# Mutating a nanobody against a DUF1934 domain-containing protein

The target is a DUF1934 domain-containing protein from Veillonellaceae.

Target sequence: MLKPVVVKIHSIQQDEIGKKTEFELVSTGTAHVQGDTQYIRYDERMMSEMDGVNTLVKVFPDQSISLVRTGKIHQHHDFRKGQEEDSIYALEDGDFQLHTKVYECQVDMQDGIGTIHLEYNLSLEGMFYNYTKLTITVQEDRA

Starting nanobody, numbered sequentially rather than by an antibody scheme: QVQLVESGGGLVQPGRSLRLSCAASGYSLSRFYNAWYRQAPGKQRELVASISRKGSTDYADSVKGRFTISRDNGKNTVYLQMNSLKPEDTAVYYCNVLPGFYWGQGTQVTVSS

Folding the sequences together gives this model.
């Protein structure tokens, strides 16, 4: 059963020279549980003026998550504390390589509701480095 | 090592023009998607204009016909020409090289009588 939710994204990004960018996104979506996996789906509102990036967050019982984006951006990104990986950030006119080192992946989620906190370094093509603190908060959307 | 610097903001009267610059060093801007975003007080950050690696451009409906994004490879700079400015264009403007990647504090544009 799909449960309507409000998803709040709070991000603080800091580059190599200490410049910080902070933003917040609020969107609506759905949550459901299948087996031991929780699924949260929402539209990326940062991209909404350009139409159509959908995000799926899969939450696993082992304190890890997968983030899958589709639409104008295609991306599959796994987060687990201590993990490093390369991934592809795909746009219509070409792909970019990302490298991620995850320092924190704290999951407090039950029945698709709760909070995820991530801290990670991310680099784009080995050039643009950011340290990101990301909080995803999922609440029931009670009409 | 690599840097991306926005400039050209200011205080202007309605109907006037400004040209924003996003200058890069340490890499070539033409290798990337380039975009301008803006954020007004109390609003979410929104895409204003973009230019793909192939040179294809796109604009938010609210700025079509008034704003033009361009790229000068010789100067390694992306521009946003903003004509016929309105109070609603008041915001901090940010340059980026990939959706979701932001560098720095942006440049303030204030349109006020």

All structures and binding changes here are computed predictions, not measurements.

## 1. p.Arg31Lys and p.Phe32Trp

In the binder's CDR1, Arg31 forms a salt bridge with target Glu125, while Phe32 rests against target Phe96, Leu124, Met127 and Phe128. The variant should bind about as well as the starting design, which remains the running best.

Lys31 loses the salt bridge, while Trp32 keeps the hydrophobic contacts and reaches target Glu125. This patch seems to accept a larger ring.

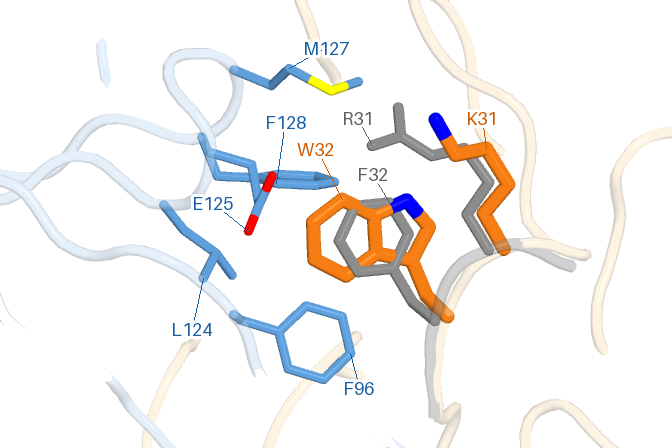
Mutations p.Phe32Trp and p.Arg31Lys, with old side chains gray, new ones orange, and target Phe96, Glu125 and Phe128 blue. Here and below, any dashes link polar atoms that lie close in one sampled model; some don't hold up in repeat predictions, and the text doesn't count them.

## 2. p.Phe32Arg and p.Ser52Val

Binder Phe32 occupies that hydrophobic patch, and CDR2 Ser52 grazes target Asp93. Predicted association is strongly disfavored relative to the running best.

The variant cannot be placed reliably. Burying arginine's charge among nonpolar side chains is a plausible cost, though Val52 may contribute.

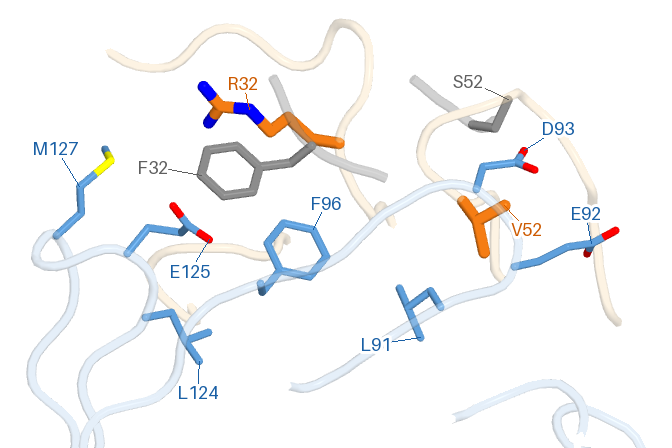
Mutations p.Phe32Arg and p.Ser52Val with target Asp93, Phe96, Leu124 and Met127.

## 3. p.Val97Tyr and p.Pro99Tyr

In CDR3, Val97 touches target Phe128. Binder Pro99 contacts target Met47, Ile73, Tyr89 and Leu91, and its backbone hydrogen-bonds to that tyrosine. The predicted outcome is a loss.

The pose is uncertain, so contacts cannot explain it. Two large rings may crowd the loop.

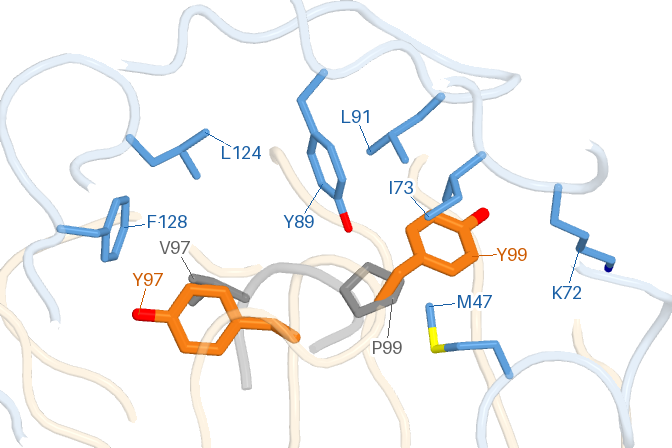
Mutations p.Pro99Tyr and p.Val97Tyr with target Met47, Ile73, Tyr89 and Phe128.

## 4. p.Lys54Arg and p.Pro99Tyr

CDR2 Lys54 only brushes target Asp93, and binder Pro99 sits against target Met47 and Tyr89. In the model, this variant binds about as strongly as the running best.

Tyr99 contacts target Glu49, Ile73 and Leu91 without the backbone hydrogen bond, and Arg54 finds no lasting partner. Tyrosine seems tolerable at 99, which casts suspicion on p.Val97Tyr in the previous variant.

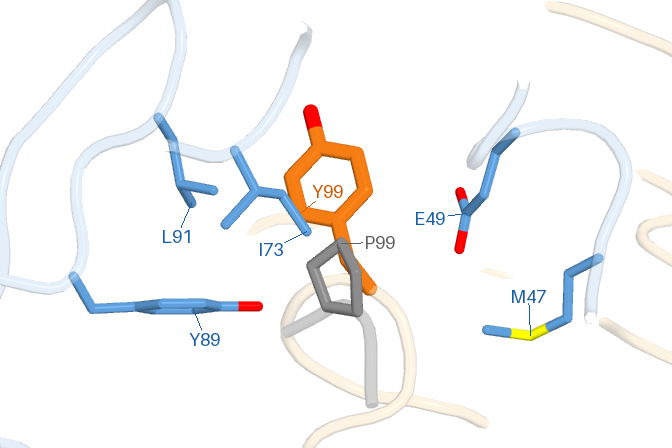
Mutation p.Pro99Tyr with target Met47, Glu49, Ile73, Tyr89 and Leu91.

## 5. p.Tyr27Gly, p.Arg31Glu and p.Val97Leu

CDR1 Tyr27 and CDR3 Val97 both lean on target Phe128, while binder Arg31 pairs with target Glu125. The variant should bind less tightly than the running best.

Leu97 retains its contact, but Gly27 loses target Phe128 and Glu31 loses the salt bridge. Losing that bridge is tolerated in variant 1, so the missing ring or the added negative charge may matter more.

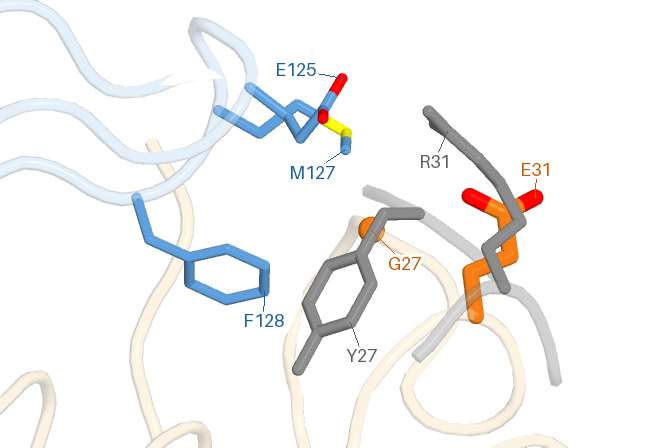
Mutations p.Arg31Glu and p.Tyr27Gly with target Glu125, Met127 and Phe128.

## 6. p.Asp58Tyr, p.Phe101Gly and p.Tyr102Thr

CDR2 Asp58 touches target Met50. In CDR3, Phe101 meets target Leu122 and Leu124, and Tyr102 meets target Thr21, Phe23 and Met46. Computed association is roughly on par with the running best.

Tyr58 makes little contact, the Gly101 backbone hydrogen-bonds to target Asn130, and Thr102 touches target Phe128. These new interactions may offset the lost aromatic packing.

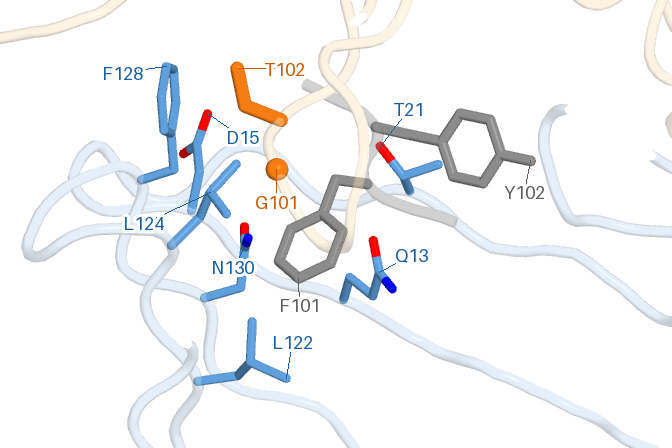
Mutations p.Phe101Gly and p.Tyr102Thr with target Thr21, Leu122, Leu124, Phe128 and Asn130.

## 7. p.Arg53Leu and p.Pro99Val

CDR2 Arg53 hydrogen-bonds to target Asp93 and lies along target Gly94 and Phe96. Binder Pro99 bonds to target Tyr89. The prediction is essentially no change, so the starting design is still the running best.

Leu53 keeps a backbone hydrogen bond to target Asp93, and Val99 keeps target Met47 and Ile73. A new bond from binder Ser52 to target Asp93 may help compensate for lost contacts.

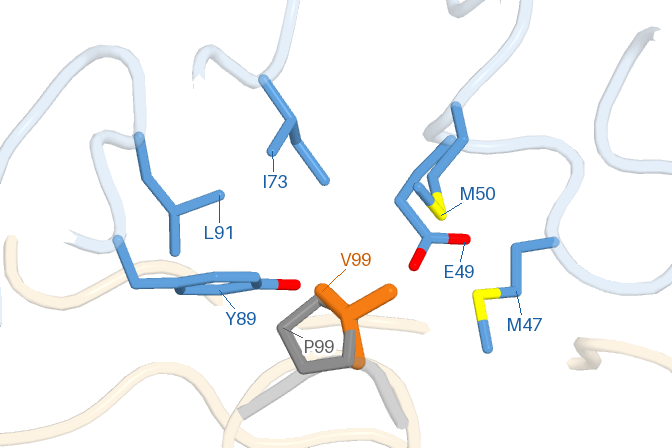
Mutation p.Pro99Val with target Met47, Ile73, Tyr89 and Leu91.

## 8. p.Arg31Trp, p.Arg53Trp and p.Leu98Gln

The two arginines engage target Glu125 and Asp93, while CDR3 Leu98 nestles against target Tyr89, Phe96 and Leu124. As modelled, this variant binds far more weakly than the running best.

No dependable pose emerges. Polar glutamine may suit the hydrophobic site poorly, and the tryptophans may be too bulky.

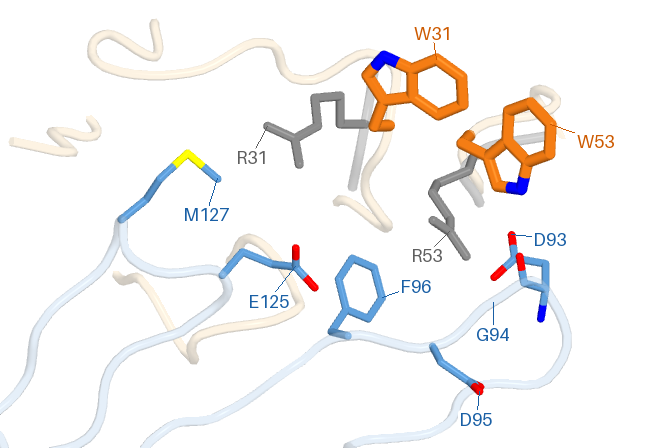
Mutations p.Arg53Trp and p.Arg31Trp, laid onto the earlier design's pose, with target Asp93, Phe96 and Glu125.

## 9. p.Tyr33Asp, p.Asp58Glu and p.Pro99Tyr

CDR1 Tyr33 touches target Leu91, binder Asp58 touches target Met50, and binder Pro99 lies against target Met47, Ile73, Tyr89 and Leu91. The variant should bind far more tightly, and it becomes the running best.

Glu58 forms a salt bridge with target Lys72, Tyr99 contacts target Met47 and Ile73, and binder Leu98 now supplies the backbone bond to target Tyr89. Glutamate's longer reach may help, but no mutation is isolated. The contacts explain the gain only partly, since Asp33 and Glu58 approach like charges on target Asp93 and Asp51, respectively.

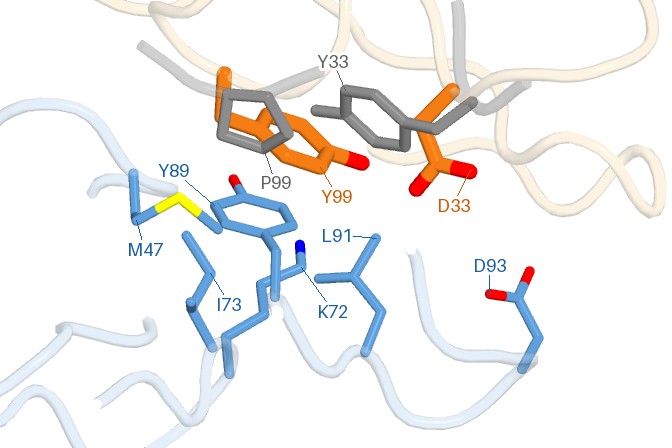
Mutations p.Pro99Tyr and p.Tyr33Asp with target Met47, Lys72, Ile73 and Asp93.

## 10. p.Arg53His, p.Tyr99Val and p.Phe101Trp

Binder Arg53 bonds to the backbone of target Asp93, Tyr99 touches target Met47 and Ile73, and Phe101 meets the target's Leu98, Leu122 and Leu124. Predicted association is strongly disfavored relative to the running best.

His53 hydrogen-bonds to target Asp93, Val99 keeps both partners, and Trp101 adds target Tyr89 and Asn130. Binder Leu98 loses target Phe96, but the contacts do not readily explain so large a drop.

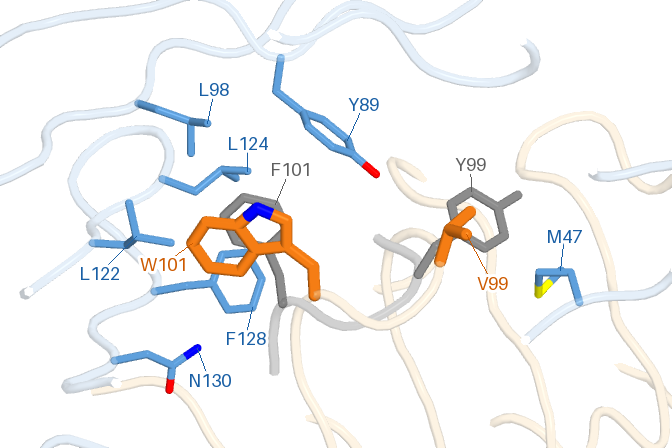
Mutations p.Phe101Trp and p.Tyr99Val with target Met47, Tyr89, Leu124 and Asn130.

## 11. p.Arg53Lys and p.Phe101Ile

Binder Arg53 contacts target Asp93 and Phe96, and Phe101 sits on the target's leucine cluster. The predicted outcome is an improvement, and both mutations join the running best.

Lys53 preserves the bond to the backbone of target Asp93. Ile101 contacts target Tyr89, Leu124 and Phe128, and its backbone bonds to target Asn130. A compact hydrophobic side chain may fit better here, though Lys53 could share the credit.

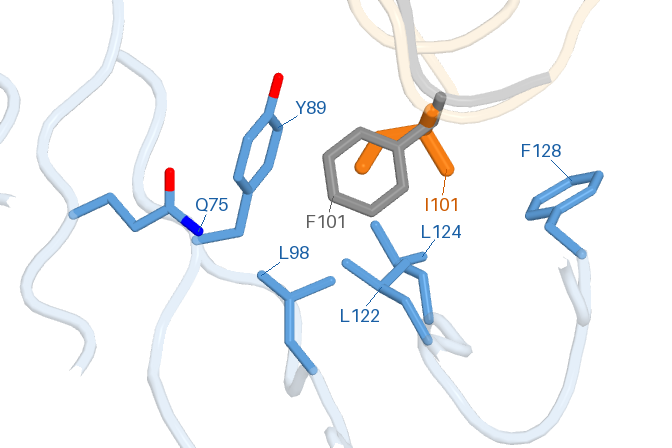
Mutation p.Phe101Ile with target Tyr89, Leu122, Leu124 and Phe128.

## 12. p.Leu98Ile and p.Tyr99Phe

Binder Leu98 touches target Phe96 and Leu124 and bonds to target Tyr89. Binder Tyr99 now contacts target Met47, Lys72 and Leu91. This variant is computed to bind far more weakly than the running best.

Ile98 loses target Phe96, while Phe99 takes over the backbone bond but loses target Met47 and Lys72. Leucine's shape, tyrosine's hydroxyl or both may matter, however conservative the mutations look.

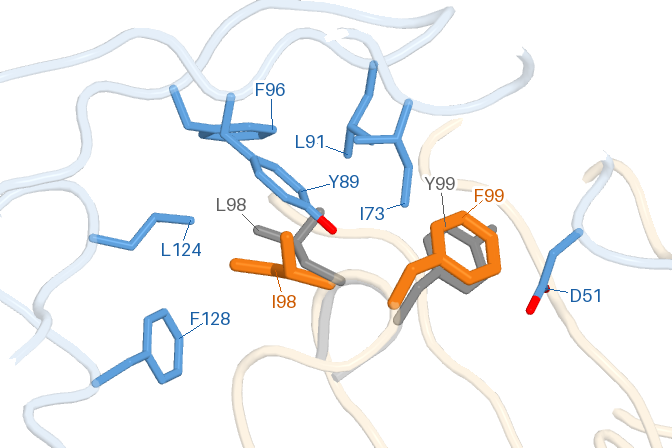
Mutations p.Tyr99Phe and p.Leu98Ile with target Tyr89, Leu91, Phe96 and Leu124.

## 13. p.Arg31Ser and p.Tyr99Gly

Binder Arg31 now only skims target Phe96, Glu125 and Met127, whereas Tyr99 rests on target Met47, Lys72 and Leu91. The variant should bind far less tightly than the running best.

Both new residues scarcely reach the target. Because Arg31 already makes little contact, removing the tyrosine ring and loosening CDR3 is the likelier cause.

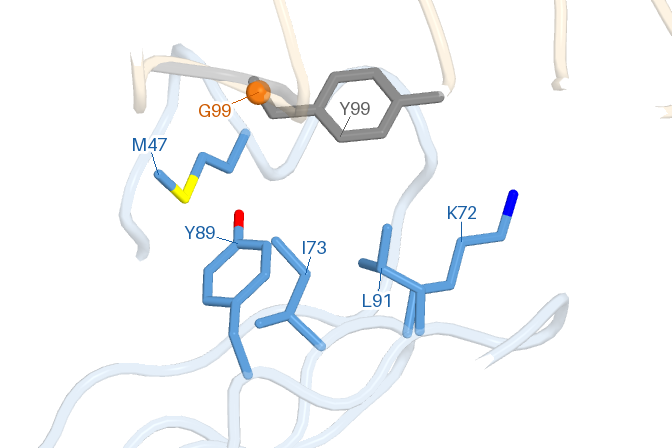
Mutation p.Tyr99Gly with target Met47, Lys72, Tyr89 and Leu91.

## 14. p.Tyr27Gln, p.Phe32Arg and p.Lys53Arg

Binder Tyr27 and Phe32 cover the patch around target Phe128, and Lys53 bonds to target Asp93. Modelled association is heavily disfavored relative to the running best.

As in variant 2, a binder carrying Arg32 has no trustworthy pose. This strengthens the suspicion that the patch rejects charge, although Arg32 is never tested alone.

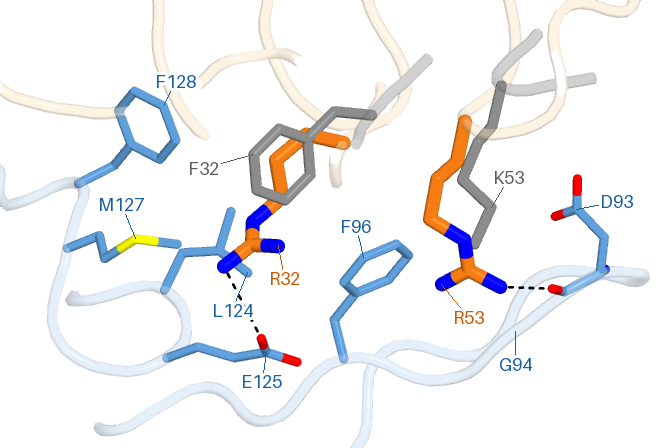
Mutations p.Phe32Arg and p.Lys53Arg with target Asp93, Phe96, Met127 and Phe128.

## 15. p.Tyr27His, p.Leu98Ile and p.Tyr99His

On the binder, Tyr27 touches target Phe128, Leu98 touches target Phe96 and Leu124, and Tyr99 touches target Met47, Lys72 and Leu91. The expected outcome is a large loss against the running best.

His27 shifts to target Met127, Ile98 cedes the backbone bond to His99, and His99 loses target Lys72. Binder Ile101 also loses target Leu124 and Phe128, suggesting that CDR3 sits less snugly.

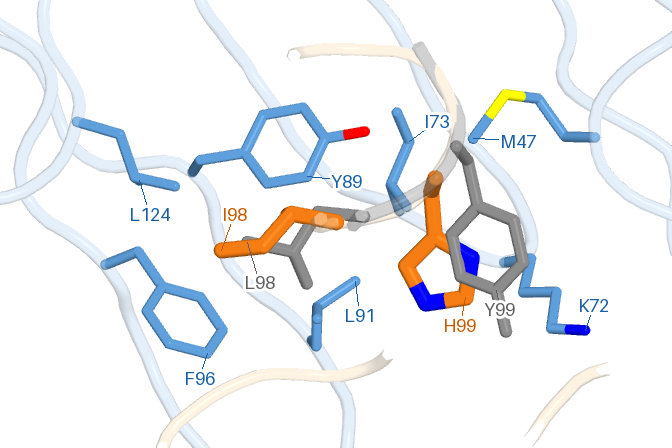
Mutations p.Tyr99His and p.Leu98Ile with target Met47, Lys72, Tyr89 and Phe96.

## What the predictions favor

The overall best is variant 11, carrying p.Tyr33Asp, p.Arg53Lys, p.Asp58Glu, p.Pro99Tyr and p.Phe101Ile. Its interface is confidently modelled, and it is predicted to bind far better than the start.

Final sequence: QVQLVESGGGLVQPGRSLRLSCAASGYSLSRFDNAWYRQAPGKQRELVASISKKGSTEYADSVKGRFTISRDNGKNTVYLQMNSLKPEDTAVYYCNVLYGIYWGQGTQVTVSS

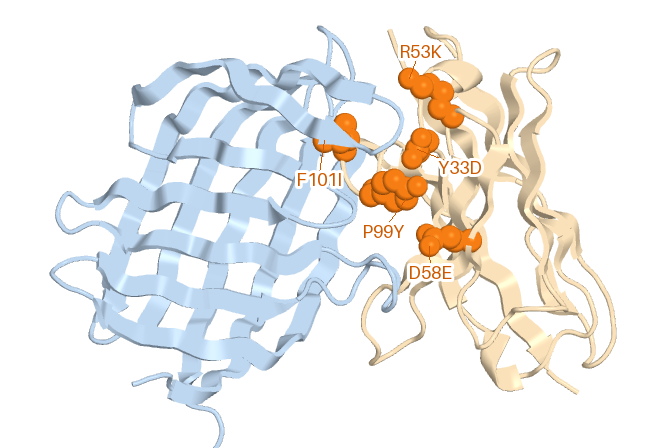
The final complex, with the target pale blue, the binder pale orange and the side chains that differ from the start as orange spheres.

The predictions favor hydrophobic cover for target Phe96, Leu124 and Phe128. The binder supplies it through aromatic rings at 27 and 32 and aliphatic Val97, Leu98 and Ile101. They also favor binder Tyr99 against target Met47, Lys72 and Leu91, in combination with Asp33 and Glu58.

Around this core, binder Glu58 pairs with target Lys72, and binder Ser52 and Lys53 hydrogen-bond to target Asp93. The CDR3 backbone bonds to target Tyr89 and Asn130, while framework Arg45 and Trp103, never varied, lie against target Phe23 and Met46.

The predictions argue against arginine at binder position 32, tyrosine at 97, and replacing Tyr27, Leu98 or, once Asp33 and Glu58 are present, Tyr99. Each warning is inferred from mutations made in combination.